Client: The target is a response regulator receiver domain-containing protein from Algoriphagus.

Target sequence: MSDTKKILVGEDSSVIINLTKSVLAFENYQMKAARNGKQVLDMLDKEDFDLILMDISMPVMDGALCTQEIRKLEDEKKSKIPIIAISGNVHNYTMDELRKFGFDDFIQKPLDFDKVLATVKKHLN

Starting minibinder: QDAMERAFRLAEEVLEALMKSDDPDEAAEKYQDFERRFDELMEEDEDEGDDDKEEFEEFREEIRRFFQMAARRLRRRKRERERQ

Folding the sequences together gives this model.
């Protein structure tokens, strides 16, 4: 279905993964989850996605560093995917720094699920 | 430890049930069932440390926020169907 949007979520918590999947389903968005930045990159190599929700505190590879790597990809369809940062109450980056890594927007935890949907919809056009 | 694993599975079960609901009253009943089962789980594990209790309450709060959003959207969808 070309109209069905597919979202990749970088998140290592099974509960948050399932919550996010349930939230995105209200708008009929499809979702796949990656539990670390390496898995995000592996999934982008195998599949096409319309948007990425990236937890910047993931283990193995920091979500900000993962985003930098995505922006370096030669395939412009993938390197220009909208990427929304998800961060907790404390993180190491300012909004200006997040934009320099290549993030297009930001959502702060604890998640306001209506805001999650609105932000995703904003960047999917 | 074992209680946390059970709490996690209870959360997954309730999330799936709320997602399958298309009736806000049914969703409320499933959420009330979650609250009852979560209370029972917490009573069985009263000797857990304070850190474990904080984590359990975070699970409960996340499920509550999801239910509140789901209920609002189900009520809106029901009103829209009734106008057609």
């Amino acid at each position: 279905m070309s109209d069905t949007k597919k979202i990749l979520v970088g998140e290592d918590s099974s509960v948050i993964i399932n919550l996010t999947k349930s939230v995105l389903a209200f708008e009929n968005y499809q979702m796949k989850a990656a539990r670390n930045g390496k898995q995000v990159l592996d999934m982008l190599d195998k599949e096409d996605f319309d948007l990425i929700l990236m937890d910047i505190s993931m283990p193995v590879m920091d979500g900000a560093l993962c985003t930098q790597e995505i922006r370096k990809l030669e395939d412009e369809k993938k390197s220009k995917i909208p990427i929304i940062a998800i961060s907790g109450n404390v993180h190491n980056y300012t909004m200006d720094e997040l934009r320099k890594f290549g993030f297009d927007d930001f959502i702060q935890k604890p998640l306001d699920f209506d805001k999650v949907l609105a932000t995703v919809k904003k960047h999917l056009n | 430890q074992d209680a946390m694993e059970r709490a996690f599975r209870l959360a997954e079960e309730v999330l799936e049930a709320l997602m399958k609901s298309d009736d806000p009253d049914e969703a409320a009943e499933k959420y009330q069932d979650f609250e009852r089962r979560f209370d029972e789980l917490m009573e069985e594990d009263e000797d857990e440390g304070d850190d474990d209790k904080e984590e359990f309450e975070e699970f409960r709060e996340e499920i509550r926020r999801f239910f509140q959003m789901a209920a609002r959207r189900l009520r809106r969808r029901k009103r829209e169907r009734e106008r057609q």

Consultant: All structures and binding effects here are computed predictions, not laboratory measurements.

Client: In the first round, is this binder improved by A11M+F59Y? Neither old residue has dependable contacts, since the starting complex cannot be modelled confidently.

Consultant: It appears so, and this becomes the parent sequence. M11, in binder helix 1, rests against target V15. Y59, in helix 3, touches target V15 and I16 and hydrogen-bonds to S13. Together they may anchor the binder on this hydrophobic patch.

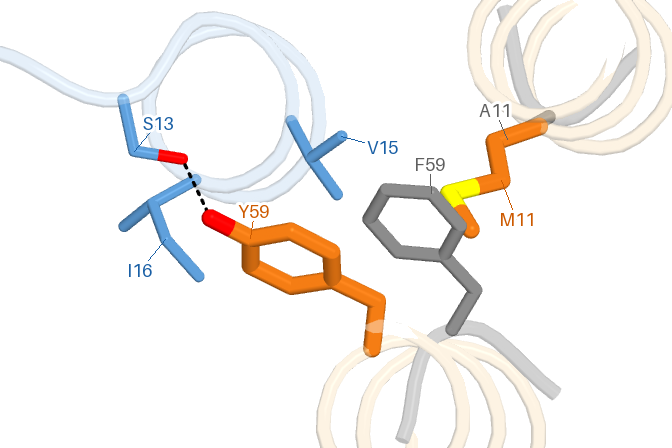
A11M+F59Y beside target S13, V15 and I16, with old side chains gray, new ones orange and target residues blue. The close-ups each come from a single predicted structure, whose polar contacts are dashed; a bond that most other predictions lack is treated as absent in the text.

Client: Is Y59L+R65E likely to make the binder stickier? Y59 has those contacts, and R65 lies against target P110 and F113.

Consultant: No, likely less sticky. L59 keeps the hydrophobic contacts but cannot hydrogen-bond to target S13, while E65 retains only F113. Either loss could matter.

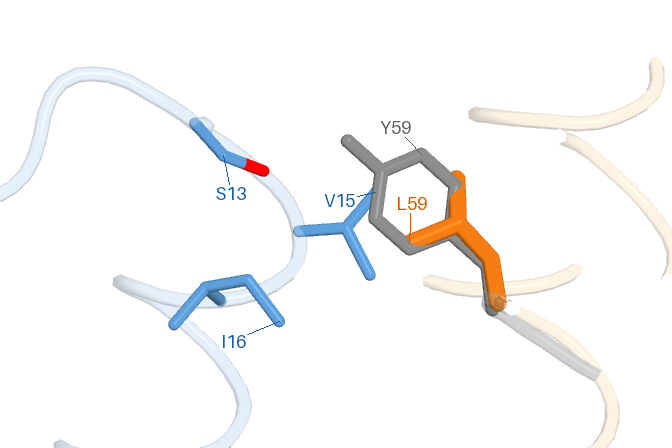
Y59L beside target S13, V15 and I16.

Client: Assess whether F8Q+E62F gains or loses affinity. F8 touches target V15, and E62 touches L19.

Consultant: It is likely to lose affinity. Q8 only grazes target V15, while F62 meets I16 and L19. The ring may fit poorly, though the edits are not separated.

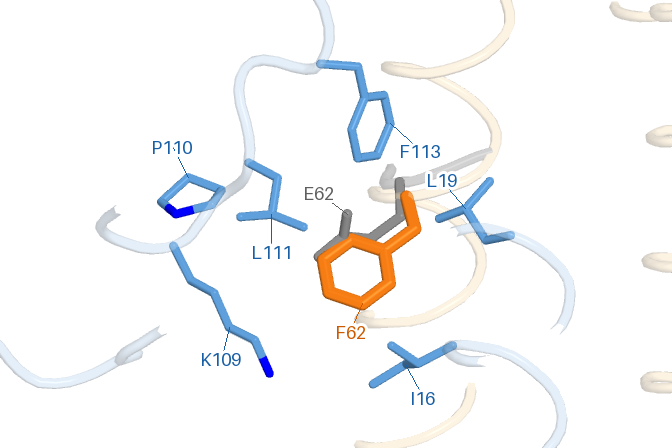
E62F among target I16, L19, L111 and F113.

Client: Is E12S+F66L harmful or helpful to the complex? E12 hydrogen-bonds to target N18, and F66 nestles among L19, S22, V23, F26 and F113.

Consultant: Very harmful, by prediction, with no reliable binding arrangement left. Shortening both side chains may weaken a polar anchor and the hydrophobic center at once.

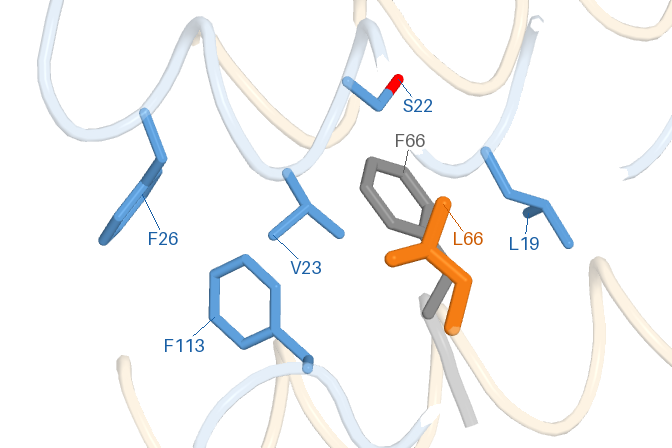
F66L among target L19, S22, V23, F26 and F113.

Client: Is the binder improved by M69R+R73A? M69 contacts target V23, F26, F113 and D114. R73 touches F26 and forms a salt bridge with E27.

Consultant: It appears not; predicted binding holds, and the parent sequence stays. The binder shifts, and A73 hardly reaches target F26. New salt bridges, from binder R69 to target D114 and binder E12 to target K21, may offset the losses.

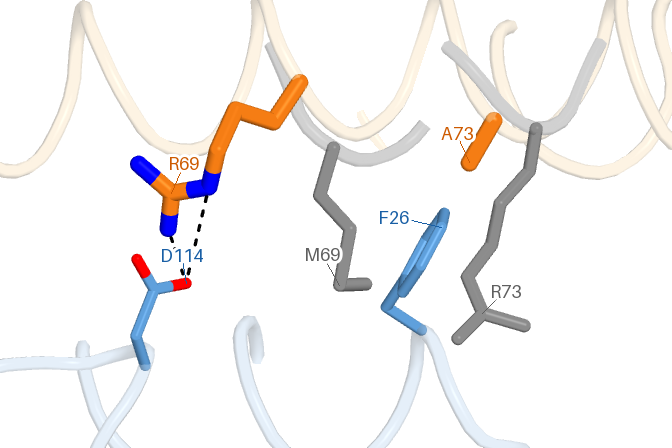
M69R+R73A near target F26 and D114, with the old binder overlaid on the new pose.

Client: Is L15I+F66L likely to make it stickier? L15 sits against target N18 and L19, and F66 fills the hydrophobic center.

Consultant: No, likely less sticky, and the placement again becomes uncertain. Both rounds that unsettle it share F66L, suggesting this parent sequence relies on the ring.

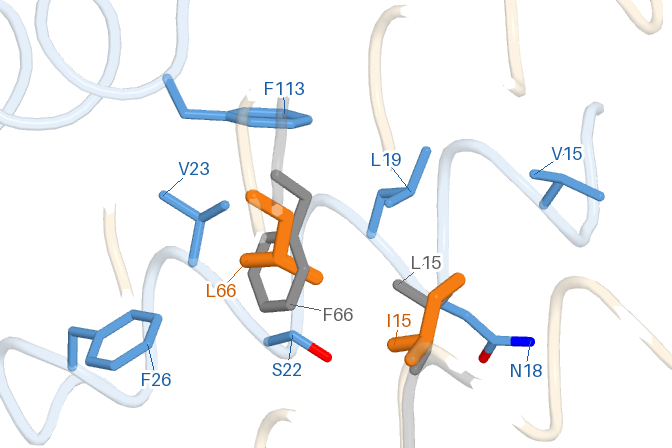
L15I+F66L near target N18, L19, F26 and F113.

Client: Does F8E+E62L gain or lose affinity? F8 rests on target V15, and E62 on L19.

Consultant: It likely gains, and becomes the parent sequence. E8 only brushes target V15, but L62 reaches L19, L111 and F113. Leucine plausibly suits this oily pocket better than a charged glutamate. Binder M69 also trades target D114 for L117.

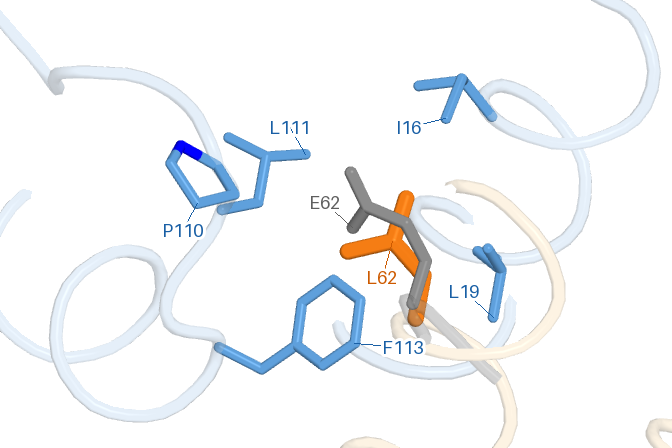
E62L among target L19, L111 and F113.

Client: Is E12N+L15I harmful or helpful? E12 hydrogen-bonds to target N18, and L15 touches N18 and L19.

Consultant: Helpful, the predictions say, so both edits carry forward. I15 keeps the same partners, while N12 hydrogen-bonds to target S14 as well as N18. That added bond may explain the gain, though neither edit appears alone.

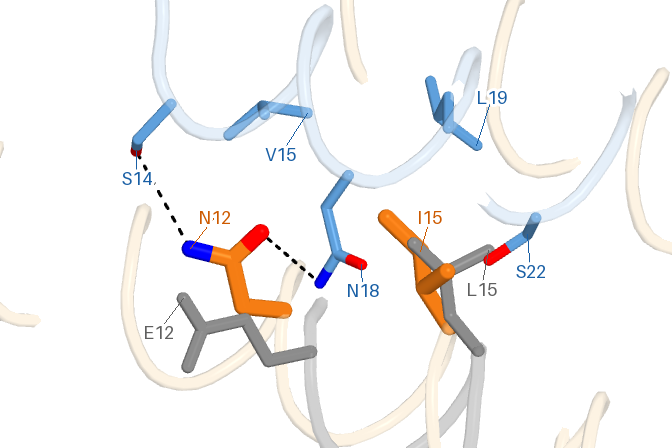
E12N+L15I near target S14, N18 and L19.

Client: Is the binder improved by N12Q+L62F? N12 bonds to target S14 and N18, and L62 contacts L19, L111 and F113.

Consultant: It appears not; predicted binding worsens sharply. Q12 loses both hydrogen bonds. F62 meets target I16, L19 and P110 instead, and binder R65 loses its hydrogen bond to the target's L111 backbone. Both replacements may be too large.

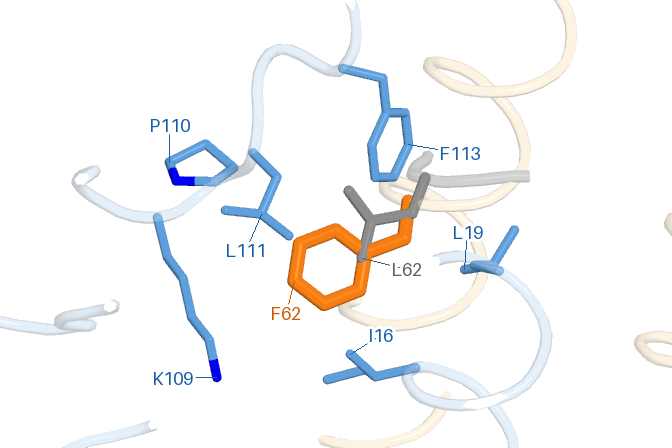
L62F among target I16, L19, P110, L111 and F113.

Client: Is E16Q+A70V likely to make it stickier? E16 skims target N18, and A70 skims F26.

Consultant: No, likely unchanged, so neither is kept. Q16 lightly touches target N18 and S22, and V70 settles against F26. These contacts seem too peripheral to matter.

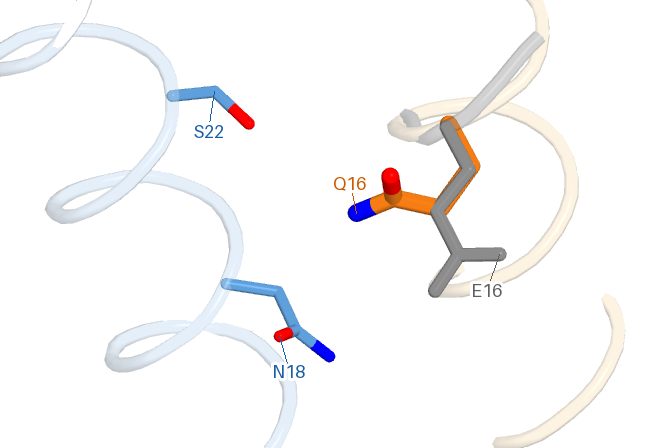
E16Q near target N18 and S22.

Client: Assess I15M+R73W for affinity. I15 touches target N18 and L19. R73 lies on target F26, hydrogen-bonds to its backbone and pairs with E27.

Consultant: Likely a large loss. M15 keeps its partners, but binder N12 loses its bond to target S14, and W73 retains only nonpolar contact with F26. Since R73A was tolerated earlier, tryptophan's bulk or a disturbance around M15 may matter more than the missing charge.

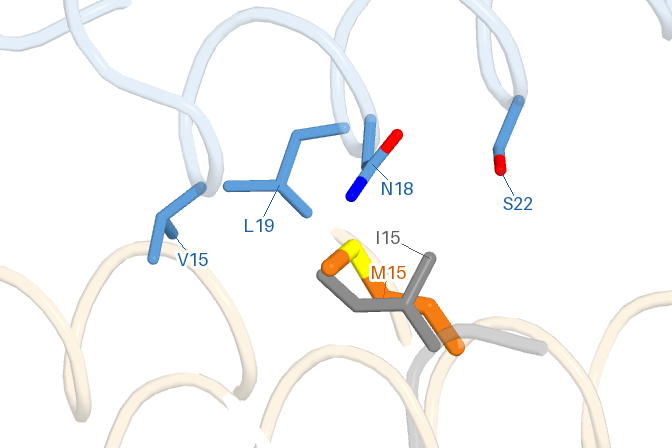
I15M near target V15, N18, L19 and S22.

Client: Is E29R+F66L harmful or helpful? E29, in helix 2, has no lasting target contact. F66 touches target L19, S22, V23, F26 and F113.

Consultant: Neither; it is predicted to be roughly neutral and is not adopted. R29 makes no lasting contact either, and L66 gives up target V23 and F113. Perhaps the improved parent sequence can now tolerate a smaller residue here.

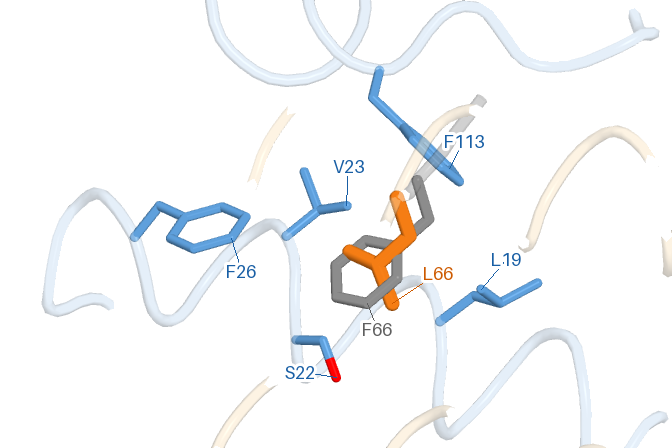
F66L among target L19, S22, V23, F26 and F113.

Client: Is the binder improved by M19Y+R73K? M19 rests on target S22 and F26, and R73 engages F26 and E27.

Consultant: It appears not; predicted binding barely changes, and the parent sequence stands. Y19 adds target A25, while K73 touches F26 without either polar bond. Those bonds may be dispensable, or the changes may cancel.

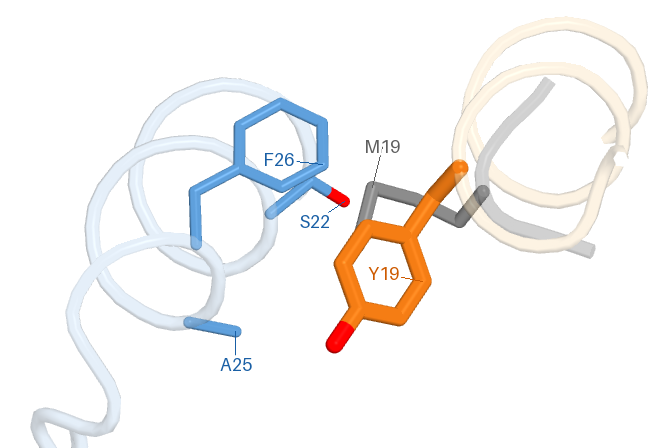
M19Y near target S22, A25 and F26.

Client: Is Y59K+R72N likely to make it stickier? Y59 contacts target S13, V15 and I16, and R72 forms a salt bridge with D114.

Consultant: No, likely unchanged, so it is set aside. N72 loses its bridge, as does binder R73. K59 gives up target I16 but still touches V15 and hydrogen-bonds to S13. Leucine lacked that bond, hinting that it matters more than the ring.

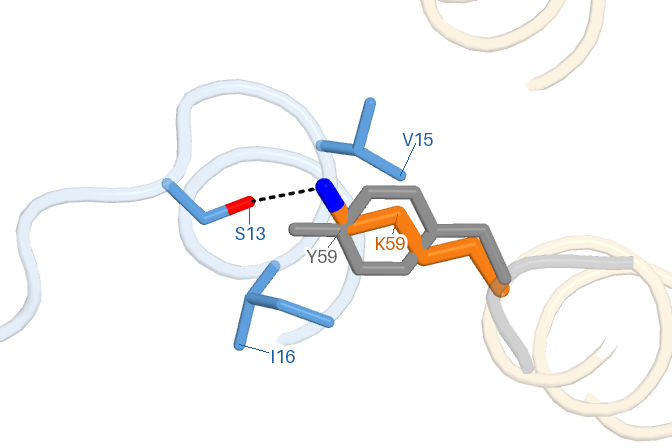
Y59K beside target S13, V15 and I16.

Client: Does E8Q+L62I gain or lose affinity? E8 grazes target S14 and V15, and L62 contacts L19, L111 and F113.

Consultant: It likely loses. Q8 leans on target V15, but I62 no longer reaches L111. Isoleucine branches closer to the backbone and may fill the pocket less well.

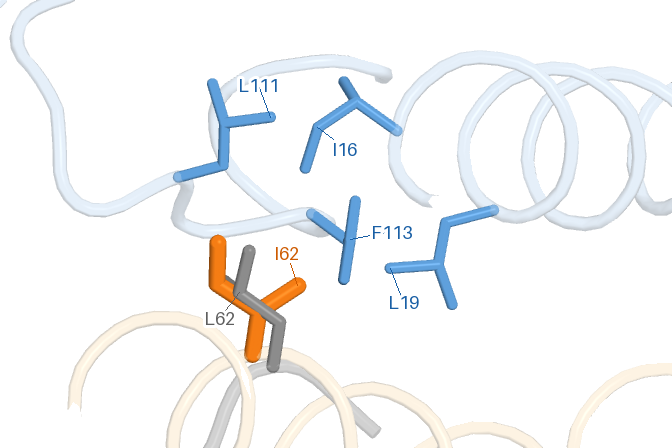
L62I among target I16, L19, L111 and F113.

Client: Is E8P+F66W harmful or helpful? E8 only brushes target S14 and V15, while F66 spans L19, S22, V23, F26 and F113.

Consultant: Strongly harmful, by prediction. P8 hardly touches target V15. W66 hydrogen-bonds to target S22 but loses V23 and F26, and binder M19 and R65 also lose contacts. Tryptophan may crowd the center, and proline may distort helix 1.

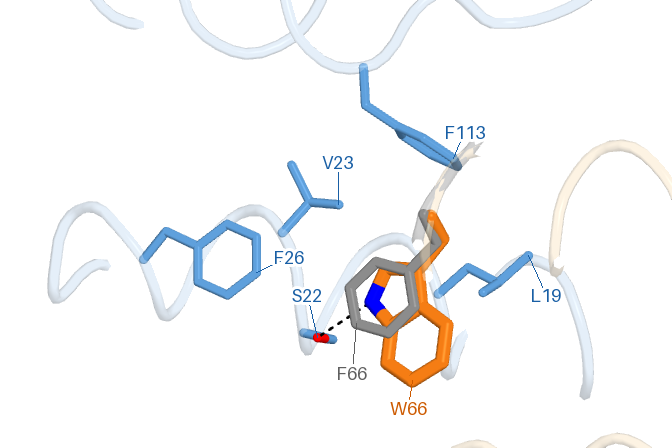
F66W among target L19, S22, V23, F26 and F113.

Client: Which design is best overall?

Consultant: The parent sequence carrying F8E+A11M+E12N+L15I+F59Y+E62L. It has a confidently modelled interface and is predicted to bind far better than the start.

Final sequence: QDAMERAERLMNEVIEALMKSDDPDEAAEKYQDFERRFDELMEEDEDEGDDDKEEFEEYRELIRRFFQMAARRLRRRKRERERQ

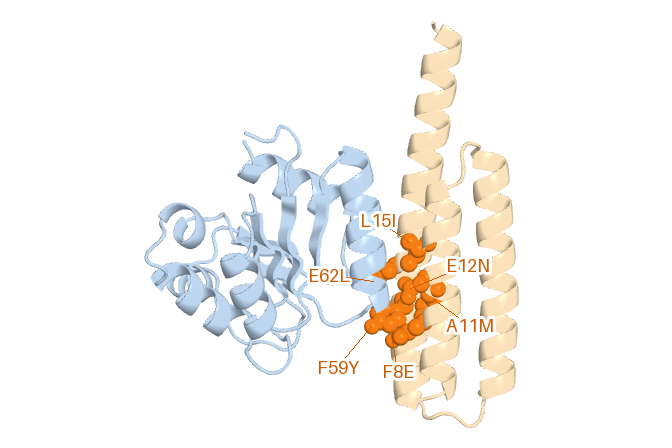
The final complex, with the target pale blue, the binder pale orange and changed side chains as orange spheres.

Client: What does this target want from a binder?

Consultant: The predictions favor well-fitted hydrophobic side chains over target L19, V23, F26, L111 and F113. Binder L62 and F66 form the center, supported by I15, M19, I63 and M69, while M11 covers target V15.

Around that center, they favor a short amide at binder position 12 for target S14 and N18, and a long hydrogen-bonding side chain at 59 for target S13. Binder R65 bonds to the target's L111 backbone. The salt bridges from binder R72 and R73 to target D114 and E27 look more expendable.

They disfavor variants with phenylalanine or isoleucine at binder position 62, tryptophan at 66 or 73, or proline at 8, and leucine at 66 is risky. Because every edit comes paired with another, each individual preference remains an inference.